A minibinder against a BolA family transcriptional regulator

Let's begin with the surface our binder covers. It runs across a helical stretch of the target and onto the edge of a strand, mixing nonpolar side chains, charged groups and exposed backbone. The target is a BolA family transcriptional regulator from unclassified Candidatus Melainabacteria, possibly just one domain of it.

Here is the target: MITLLEIENKINQKLKTIHLEVIDLRGGDHIQVIAVSPDFENKSLIDQHKIIYEILSLEMKSNVIHALTLKTYSPSQWEKVKPGFKKELGHEI

And here is the starting binder, 65 residues long: SEREKRIARALLRRARAQGGSKELMVITYLFLNGVPLSAIDAKLTAEPYSDSDMAEIVRRIEAKL

The predicted pose of the binder on its target:
Amino acid sequence: MITLLEIENKINQKLKTIHLEVIDLRGGDHIQVIAVSPDFENKSLIDQHKIIYEILSLEMKSNVIHALTLKTYSPSQWEKVKPGFKKELGHEI
Amino acid sequence: SEREKRIARALLRRARAQGGSKELMVITYLFLNGVPLSAIDAKLTAEPYSDSDMAEIVRRIEAKL
């Protein structure tokens, strides 16, 4: 079993983040990651997601993380996110 | 591996037979990148992908095959 803090630490070791949320959707192994990173600037959504999958590849392969859902944004993209969406996300955390 | 490519080709054919299933395309792509088939909530992961993102995913699948 892996904790949410351990997942946060693994991501922060390899990715600069200005906002990072790791959410247990179910049973400690259905994880949502919401990451805002300057390292995502000028990258496609696909490449942003690939970075997170690579960071957590061992946990995915070992089934410690059974399902991973990603929401990734560059700082520029994050500024465009509707205020209502940000409010809803903060409430769920 | 050649076994992984055979599986991916089968998944791609199935996705195209289902009208270009977004979920199966994303599953195929992630499988070719070493992610276990069962490990991804493909529906939620692919939801924000635009048509141009999906076209890029298809190109990347074909390049790996």

Nothing here is measured in an experiment; both the structures and the binding effects are computational predictions. Every substitution is in the binder, and each variant is built on and compared with the best design so far, the incumbent.

Variant 1. We start with p.Tyr49Arg. This loop tyrosine rests against the target's Leu45, Ile46 and His49, and also hydrogen-bonds to that histidine. In simulations of the complex, the variant is predicted to bind less favorably than the incumbent. It cannot be placed reliably, so we have no new contacts to read. Presumably a flexible, charged chain is a poor replacement for a flat ring on this largely nonpolar patch.

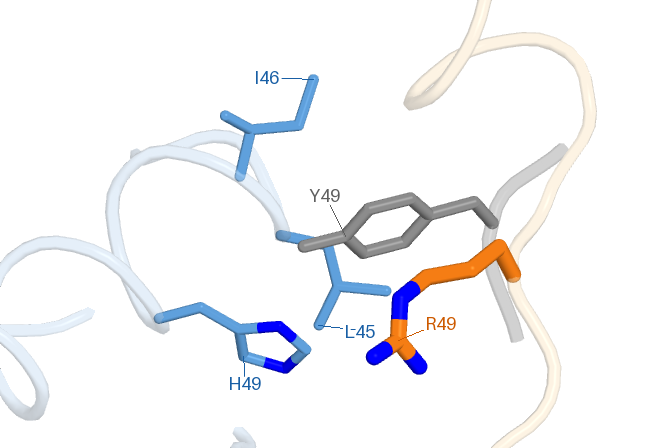
Here is p.Tyr49Arg, laid onto the earlier design's pose near the target's Leu45, Ile46 and His49, with the old side chain gray, the new one orange and target residues blue. Each close-up shows one of several predicted models, with close polar atoms joined by dashes; the text goes by what most predictions agree on, which may be fewer bonds.

Variant 2. Now take p.Arg60Ile, in helix 4, where the arginine forms a salt bridge with the target's Asp47. Under this substitution, predicted binding is worse, and the model settles on no dependable arrangement. Isoleucine is short and uncharged, so the likely cost is that salt bridge.

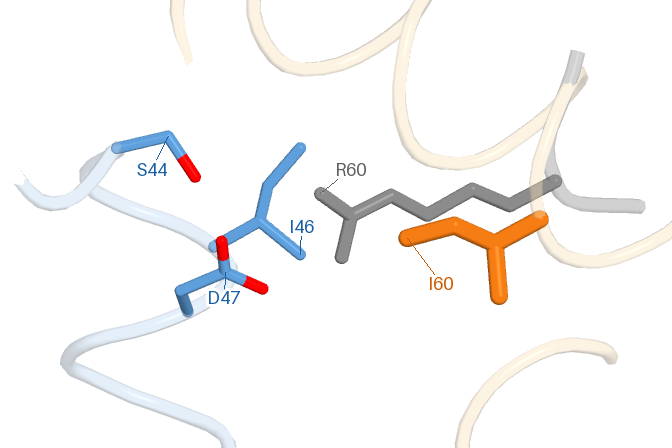
We see p.Arg60Ile with the target's Ser44, Ile46 and Asp47.

Variant 3. Here p.Gly34Leu comes with p.Arg60Tyr. The loop glycine only grazes the target's Lys61, while the arginine pairs with the target's Asp47. Honestly, the prediction looks like a step backward. The binder's position is uncertain. Tyrosine cannot supply the positive charge, and leucine may restrict the loop, but we can't separate those effects.

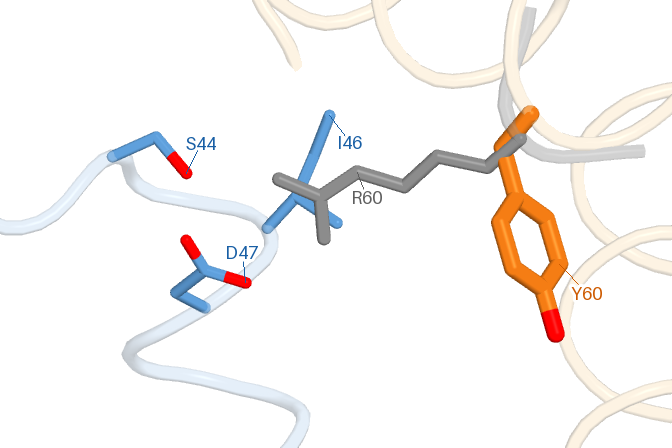
This is p.Arg60Tyr, overlaid on the earlier pose beside the target's Ser44, Ile46 and Asp47.

Variant 4. We move to helix 2 for p.Tyr29Ile and p.Leu30Lys. The tyrosine leans on the target's Ile46, and the leucine on the target's Tyr53. The variant is expected to bind less favorably than the incumbent, and it has no trustworthy placement. Losing the ring could matter, as could putting a charge into a nonpolar contact near the target's Lys50.

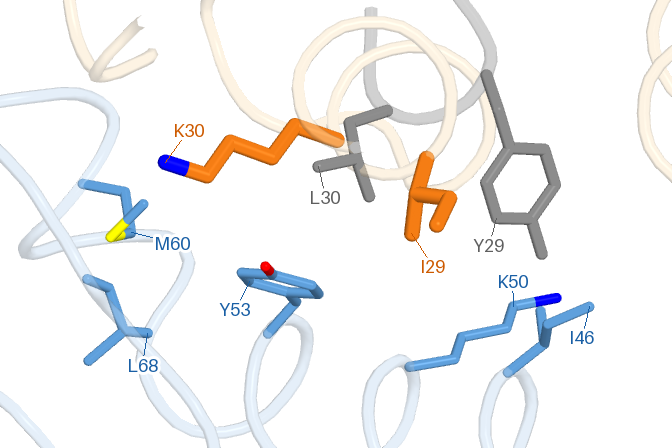
The overlay on the earlier pose shows p.Tyr29Ile and p.Leu30Lys with the target's Ile46, Lys50, Tyr53, Met60 and Leu68.

Variant 5. Next, p.Arg60Trp replaces the partner of the target's Asp47 with a large aromatic residue. With this change, binding is predicted to be worse. Again the docking is unresolved. Isoleucine, tyrosine and tryptophan differ in size and shape, but all lack a positive charge, which suggests that charge is what this position needs.

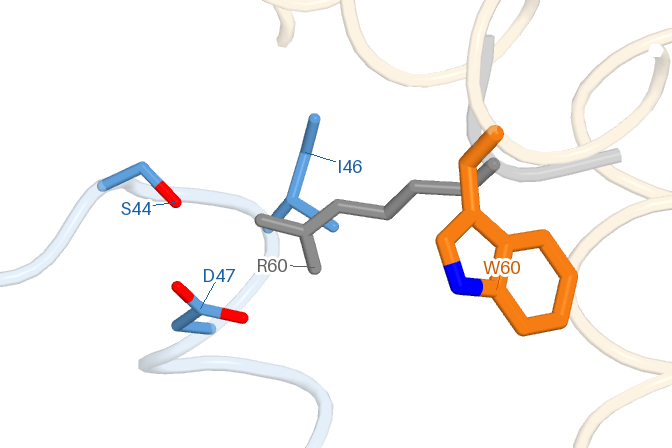
Here p.Arg60Trp is superimposed on the earlier pose, near the target's Ser44, Ile46 and Asp47.

Variant 6. Consider p.Leu44Val together with p.Asp53Val. The leucine, in helix 3, touches the target's Thr69; the aspartate, in helix 4, touches the target's Ile46. As computed, this mutant looks like a step backward. Valine branches close to the backbone and tends to suit helices poorly, but without a reliable model of the complex, that explanation is a guess.

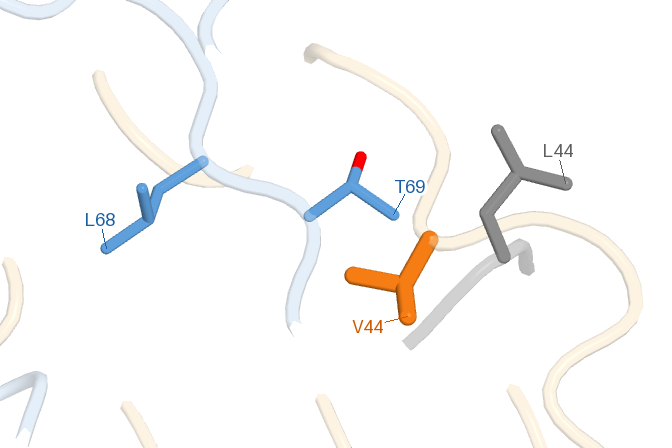
We see p.Leu44Val, laid onto the earlier pose, with the target's Leu68 and Thr69.

Variant 7. Now we have p.Leu44Ala and p.Pro48Gln, both in helix 3. The leucine sits against the target's Thr69, and the proline against the target's Leu45. In the modelled complex, this variant is predicted to bind far more favorably than the incumbent, and takes its place. Ala44 just brushes Thr69, while Gln48 hydrogen-bonds to the backbone of the target's Leu70. The binder's Val35 also gains contact with the target's Met60. Glutamine's amide can satisfy an exposed backbone group as proline's ring cannot, and alanine may let the helix settle. Neither is tested alone, so the credit belongs to the pair, and we carry both forward.

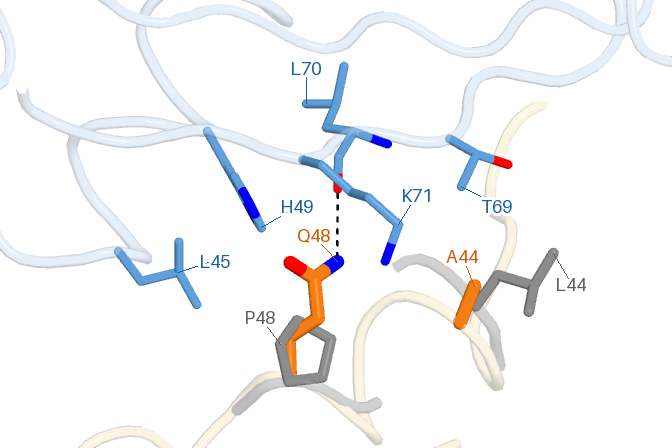
This view shows p.Leu44Ala and p.Pro48Gln with the target's Leu45, His49, Thr69, Leu70 and Lys71.

Variant 8. On that background come p.Asp41Glu and p.Glu56Met. The loop aspartate hydrogen-bonds to the target's Thr69, and the helix 4 glutamate lies against the target's Ile46. Under these substitutions, predicted binding is much worse. Glu41 now touches the target's Ala67, Met56 touches the target's Ser44, and the binder's Ala39 loses contact with the target's Met60. An extra methylene may carry the carboxylate past its hydrogen-bond partner, though the methionine could also be responsible.

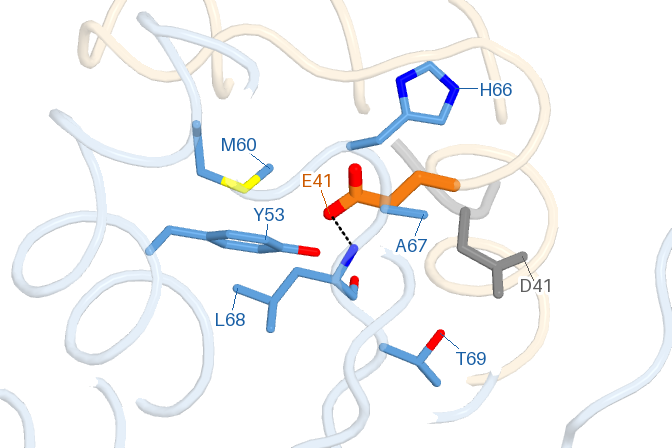
Here p.Asp41Glu appears among the target's Tyr53, Met60, His66, Ala67, Leu68 and Thr69.

Variant 9. What about p.Val35Glu? This loop valine nestles against the target's Tyr53 and Met60. Frankly, the modelled mutant looks like a step backward. Glu35 keeps Tyr53 but leaves Met60, and comes close to the target's Glu54. The binder's Ile40 picks up Tyr53 and Met60, but its Asp41 loses the hydrogen bond to the target's Thr69. Repulsion between the glutamates plausibly unsettles the loop.

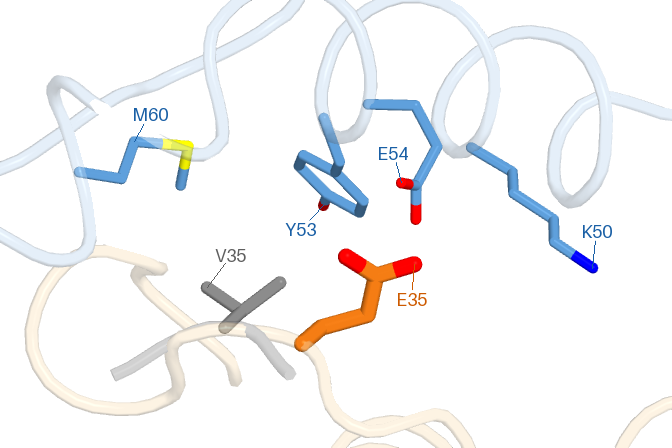
We see p.Val35Glu beside the target's Lys50, Tyr53, Glu54 and Met60.

Variant 10. With p.Tyr49Asn, we return to the ring that covers the target's Leu45 and Ile46 and hydrogen-bonds to its His49. In simulation, the variant is predicted to bind far less favorably than the incumbent, and finds no well-defined seat. Asparagine can form hydrogen bonds, but so can the arginine we tried here. What both probably lack is tyrosine's broad ring with a polar group held at its tip.

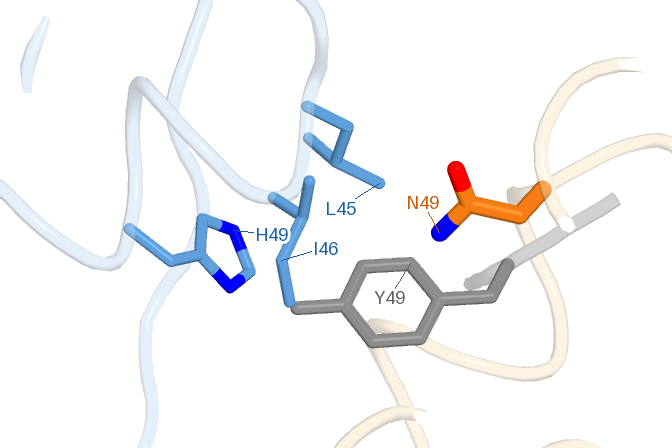
This is p.Tyr49Asn with the target's Leu45, Ile46 and His49.

Variant 11. Next is p.Pro36Asn, at a loop proline that rests on the target's Met60 and Lys61. Here binding is expected to be much worse. Asn36 makes only glancing contact with Met60, and the binder's Asp41 no longer hydrogen-bonds to the target's Thr69. A loss five residues along suggests that proline helps shape the whole loop.

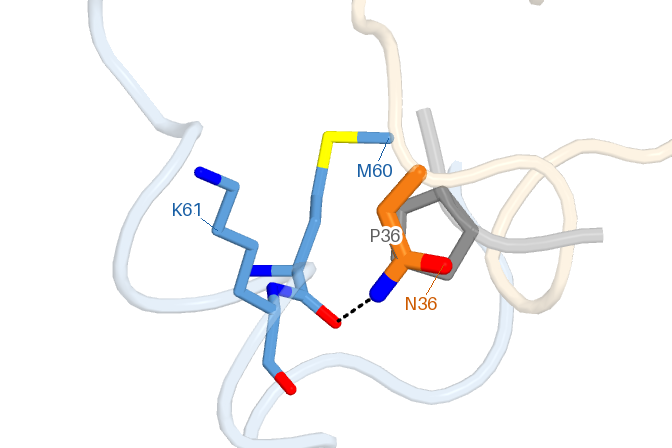
The close-up shows p.Pro36Asn with the target's Met60 and Lys61.

Variant 12. At the same position, p.Pro36Phe offers the target's Met60 and Lys61 a larger nonpolar group. The prediction looks like a big step backward. Phe36 holds no consistent contact with the target. The binder's Ala39 loses both the target's Met60 and its backbone hydrogen bond to the target's Leu68, and the bond from the binder's Asp41 to the target's Thr69 goes too. Since polar and aromatic replacements both disturb the loop, I would infer that proline's compact rigidity is what counts.

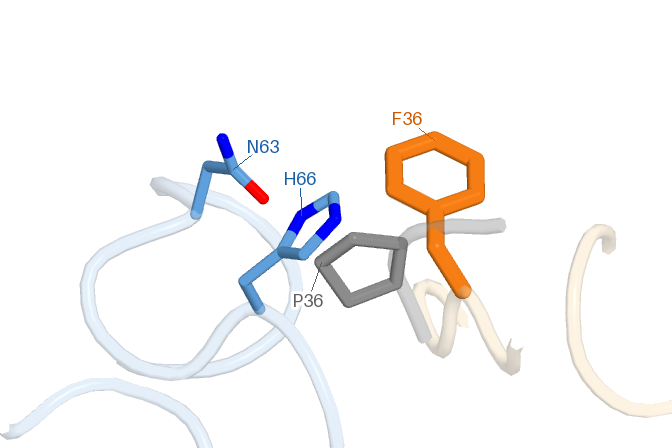
Here is p.Pro36Phe near the target's Asn63 and His66, with the old binder laid onto the new pose.

Variant 13. Now p.Gly34Gln joins p.Arg60Glu. Recall that the glycine skims the target's Lys61 and the arginine bridges to the target's Asp47. This variant is computed to bind far less favorably than the incumbent. Gln34 still only skims Lys61. Glu60 finds a salt bridge with the target's Lys50, but it lies near Asp47, as the binder's Glu56 now does too. That crowding of negative charge probably outweighs the new bridge, although we can't exclude a cost from losing glycine.

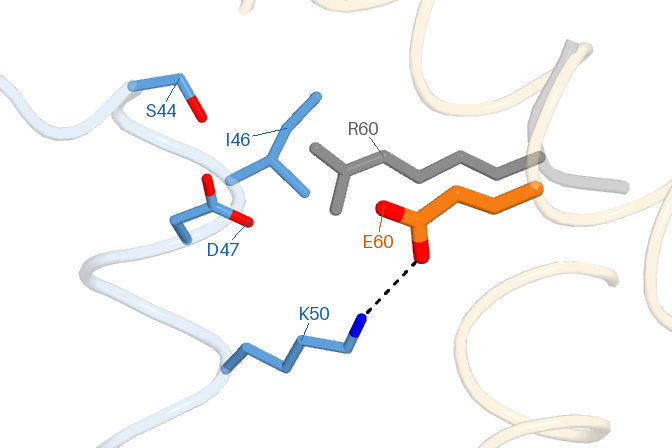
We see p.Arg60Glu with the target's Ser44, Ile46, Asp47 and Lys50.

Variant 14. Take p.Asp53Tyr with p.Arg60Tyr, both in helix 4. In this incumbent the aspartate lightly touches the target's Leu45 and Ile46, and the arginine pairs with the target's Asp47. Under the two substitutions, predicted binding is much worse, and the binder's placement is in doubt. Losing the positive charge fits everything we have seen at position 60; the tyrosine at 53 can't be judged separately.

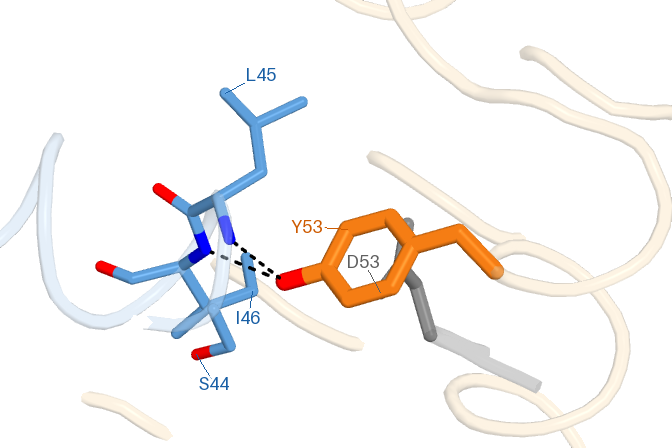
This view shows p.Asp53Tyr beside the target's Ser44, Leu45 and Ile46.

Variant 15. In helix 2, p.Tyr29Leu replaces the ring that leans on the target's Ile46. Honestly, the modelled mutant looks like a large step backward. Leu29 keeps no lasting hold on the target, and the binder's Ala39 loses its contact with the target's Met60 and its backbone bond to the target's Leu68. New contacts, from the binder's Asp41 to the target's Ala67 and from its Thr45 to the target's Leu70 backbone, apparently don't compensate. Leucine, like isoleucine earlier, may lack the reach of the ring.

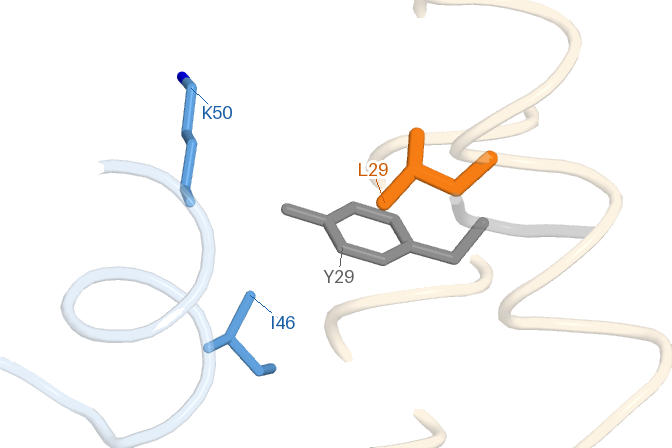
Here p.Tyr29Leu is drawn with the target's Ile46 and Lys50.

Variant 16. Next door is p.Leu30Trp, where the leucine contacts the target's Tyr53. In simulations of the complex, this variant is predicted to bind far more favorably than the incumbent, and replaces it. Trp30 spreads across the target's Ile46, His49, Lys50 and Tyr53. The binder's Ser38 gains a hydrogen bond to the target's His66 backbone, and its Asp41 sits more snugly against the target's Thr69. The broad indole seems to fill space along the target helix that leucine leaves open, and that a thin, charged lysine would cover poorly.

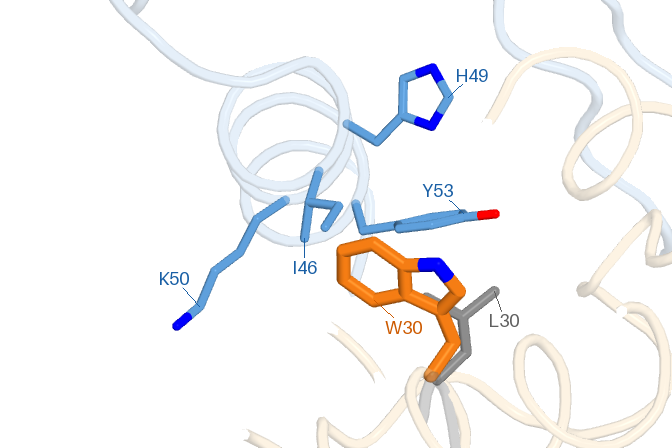
We see p.Leu30Trp with the target's Ile46, His49, Lys50 and Tyr53.

That makes variant 16 our best design overall. It carries p.Leu30Trp, p.Leu44Ala and p.Pro48Gln, has a confidently modelled interface, and is predicted to bind far better than the starting binder.

Its sequence is: SEREKRIARALLRRARAQGGSKELMVITYWFLNGVPLSAIDAKATAEQYSDSDMAEIVRRIEAKL

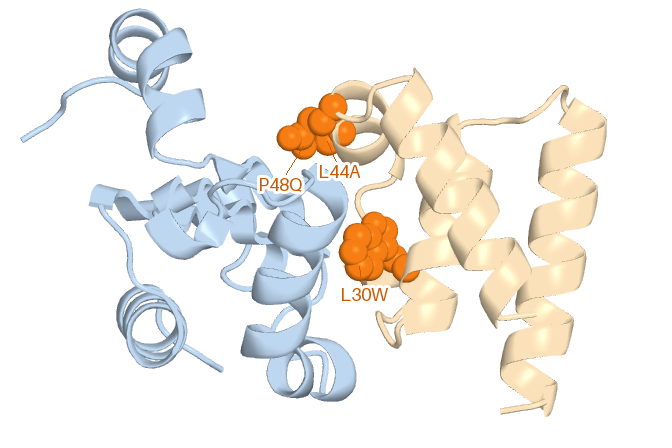
The whole final complex shows the target in pale blue and the binder in pale orange, with side chains that differ from the start as orange spheres.

So what does this target want? Along its helical face, from Leu45 to Tyr53, the predictions favor aromatic rings at binder positions 29, 30 and 49: tyrosine, tryptophan and tyrosine. The binder's Glu56 and Ile57 help cover the target's Ile46, and opposite the target's Asp47 the predictions favor keeping the positively charged Arg60.

Around the target's Met60, they favor a compact, nonpolar loop with the binder's Val35, Pro36 and Ala39. At the target's His66 and along the strand that follows, the preferred design offers hydrogen bonds from Ser38, the Ala39 backbone, Asp41 and Gln48. The support for Gln48 comes jointly with a small alanine at 44, and Asp41 is never changed alone.

Finally, the predictions argue against trading the binder's tyrosines for aliphatic or flexible polar residues, replacing its Pro36, removing the positive charge at 60, or bringing acidic side chains close to the target's Asp47 or Glu54.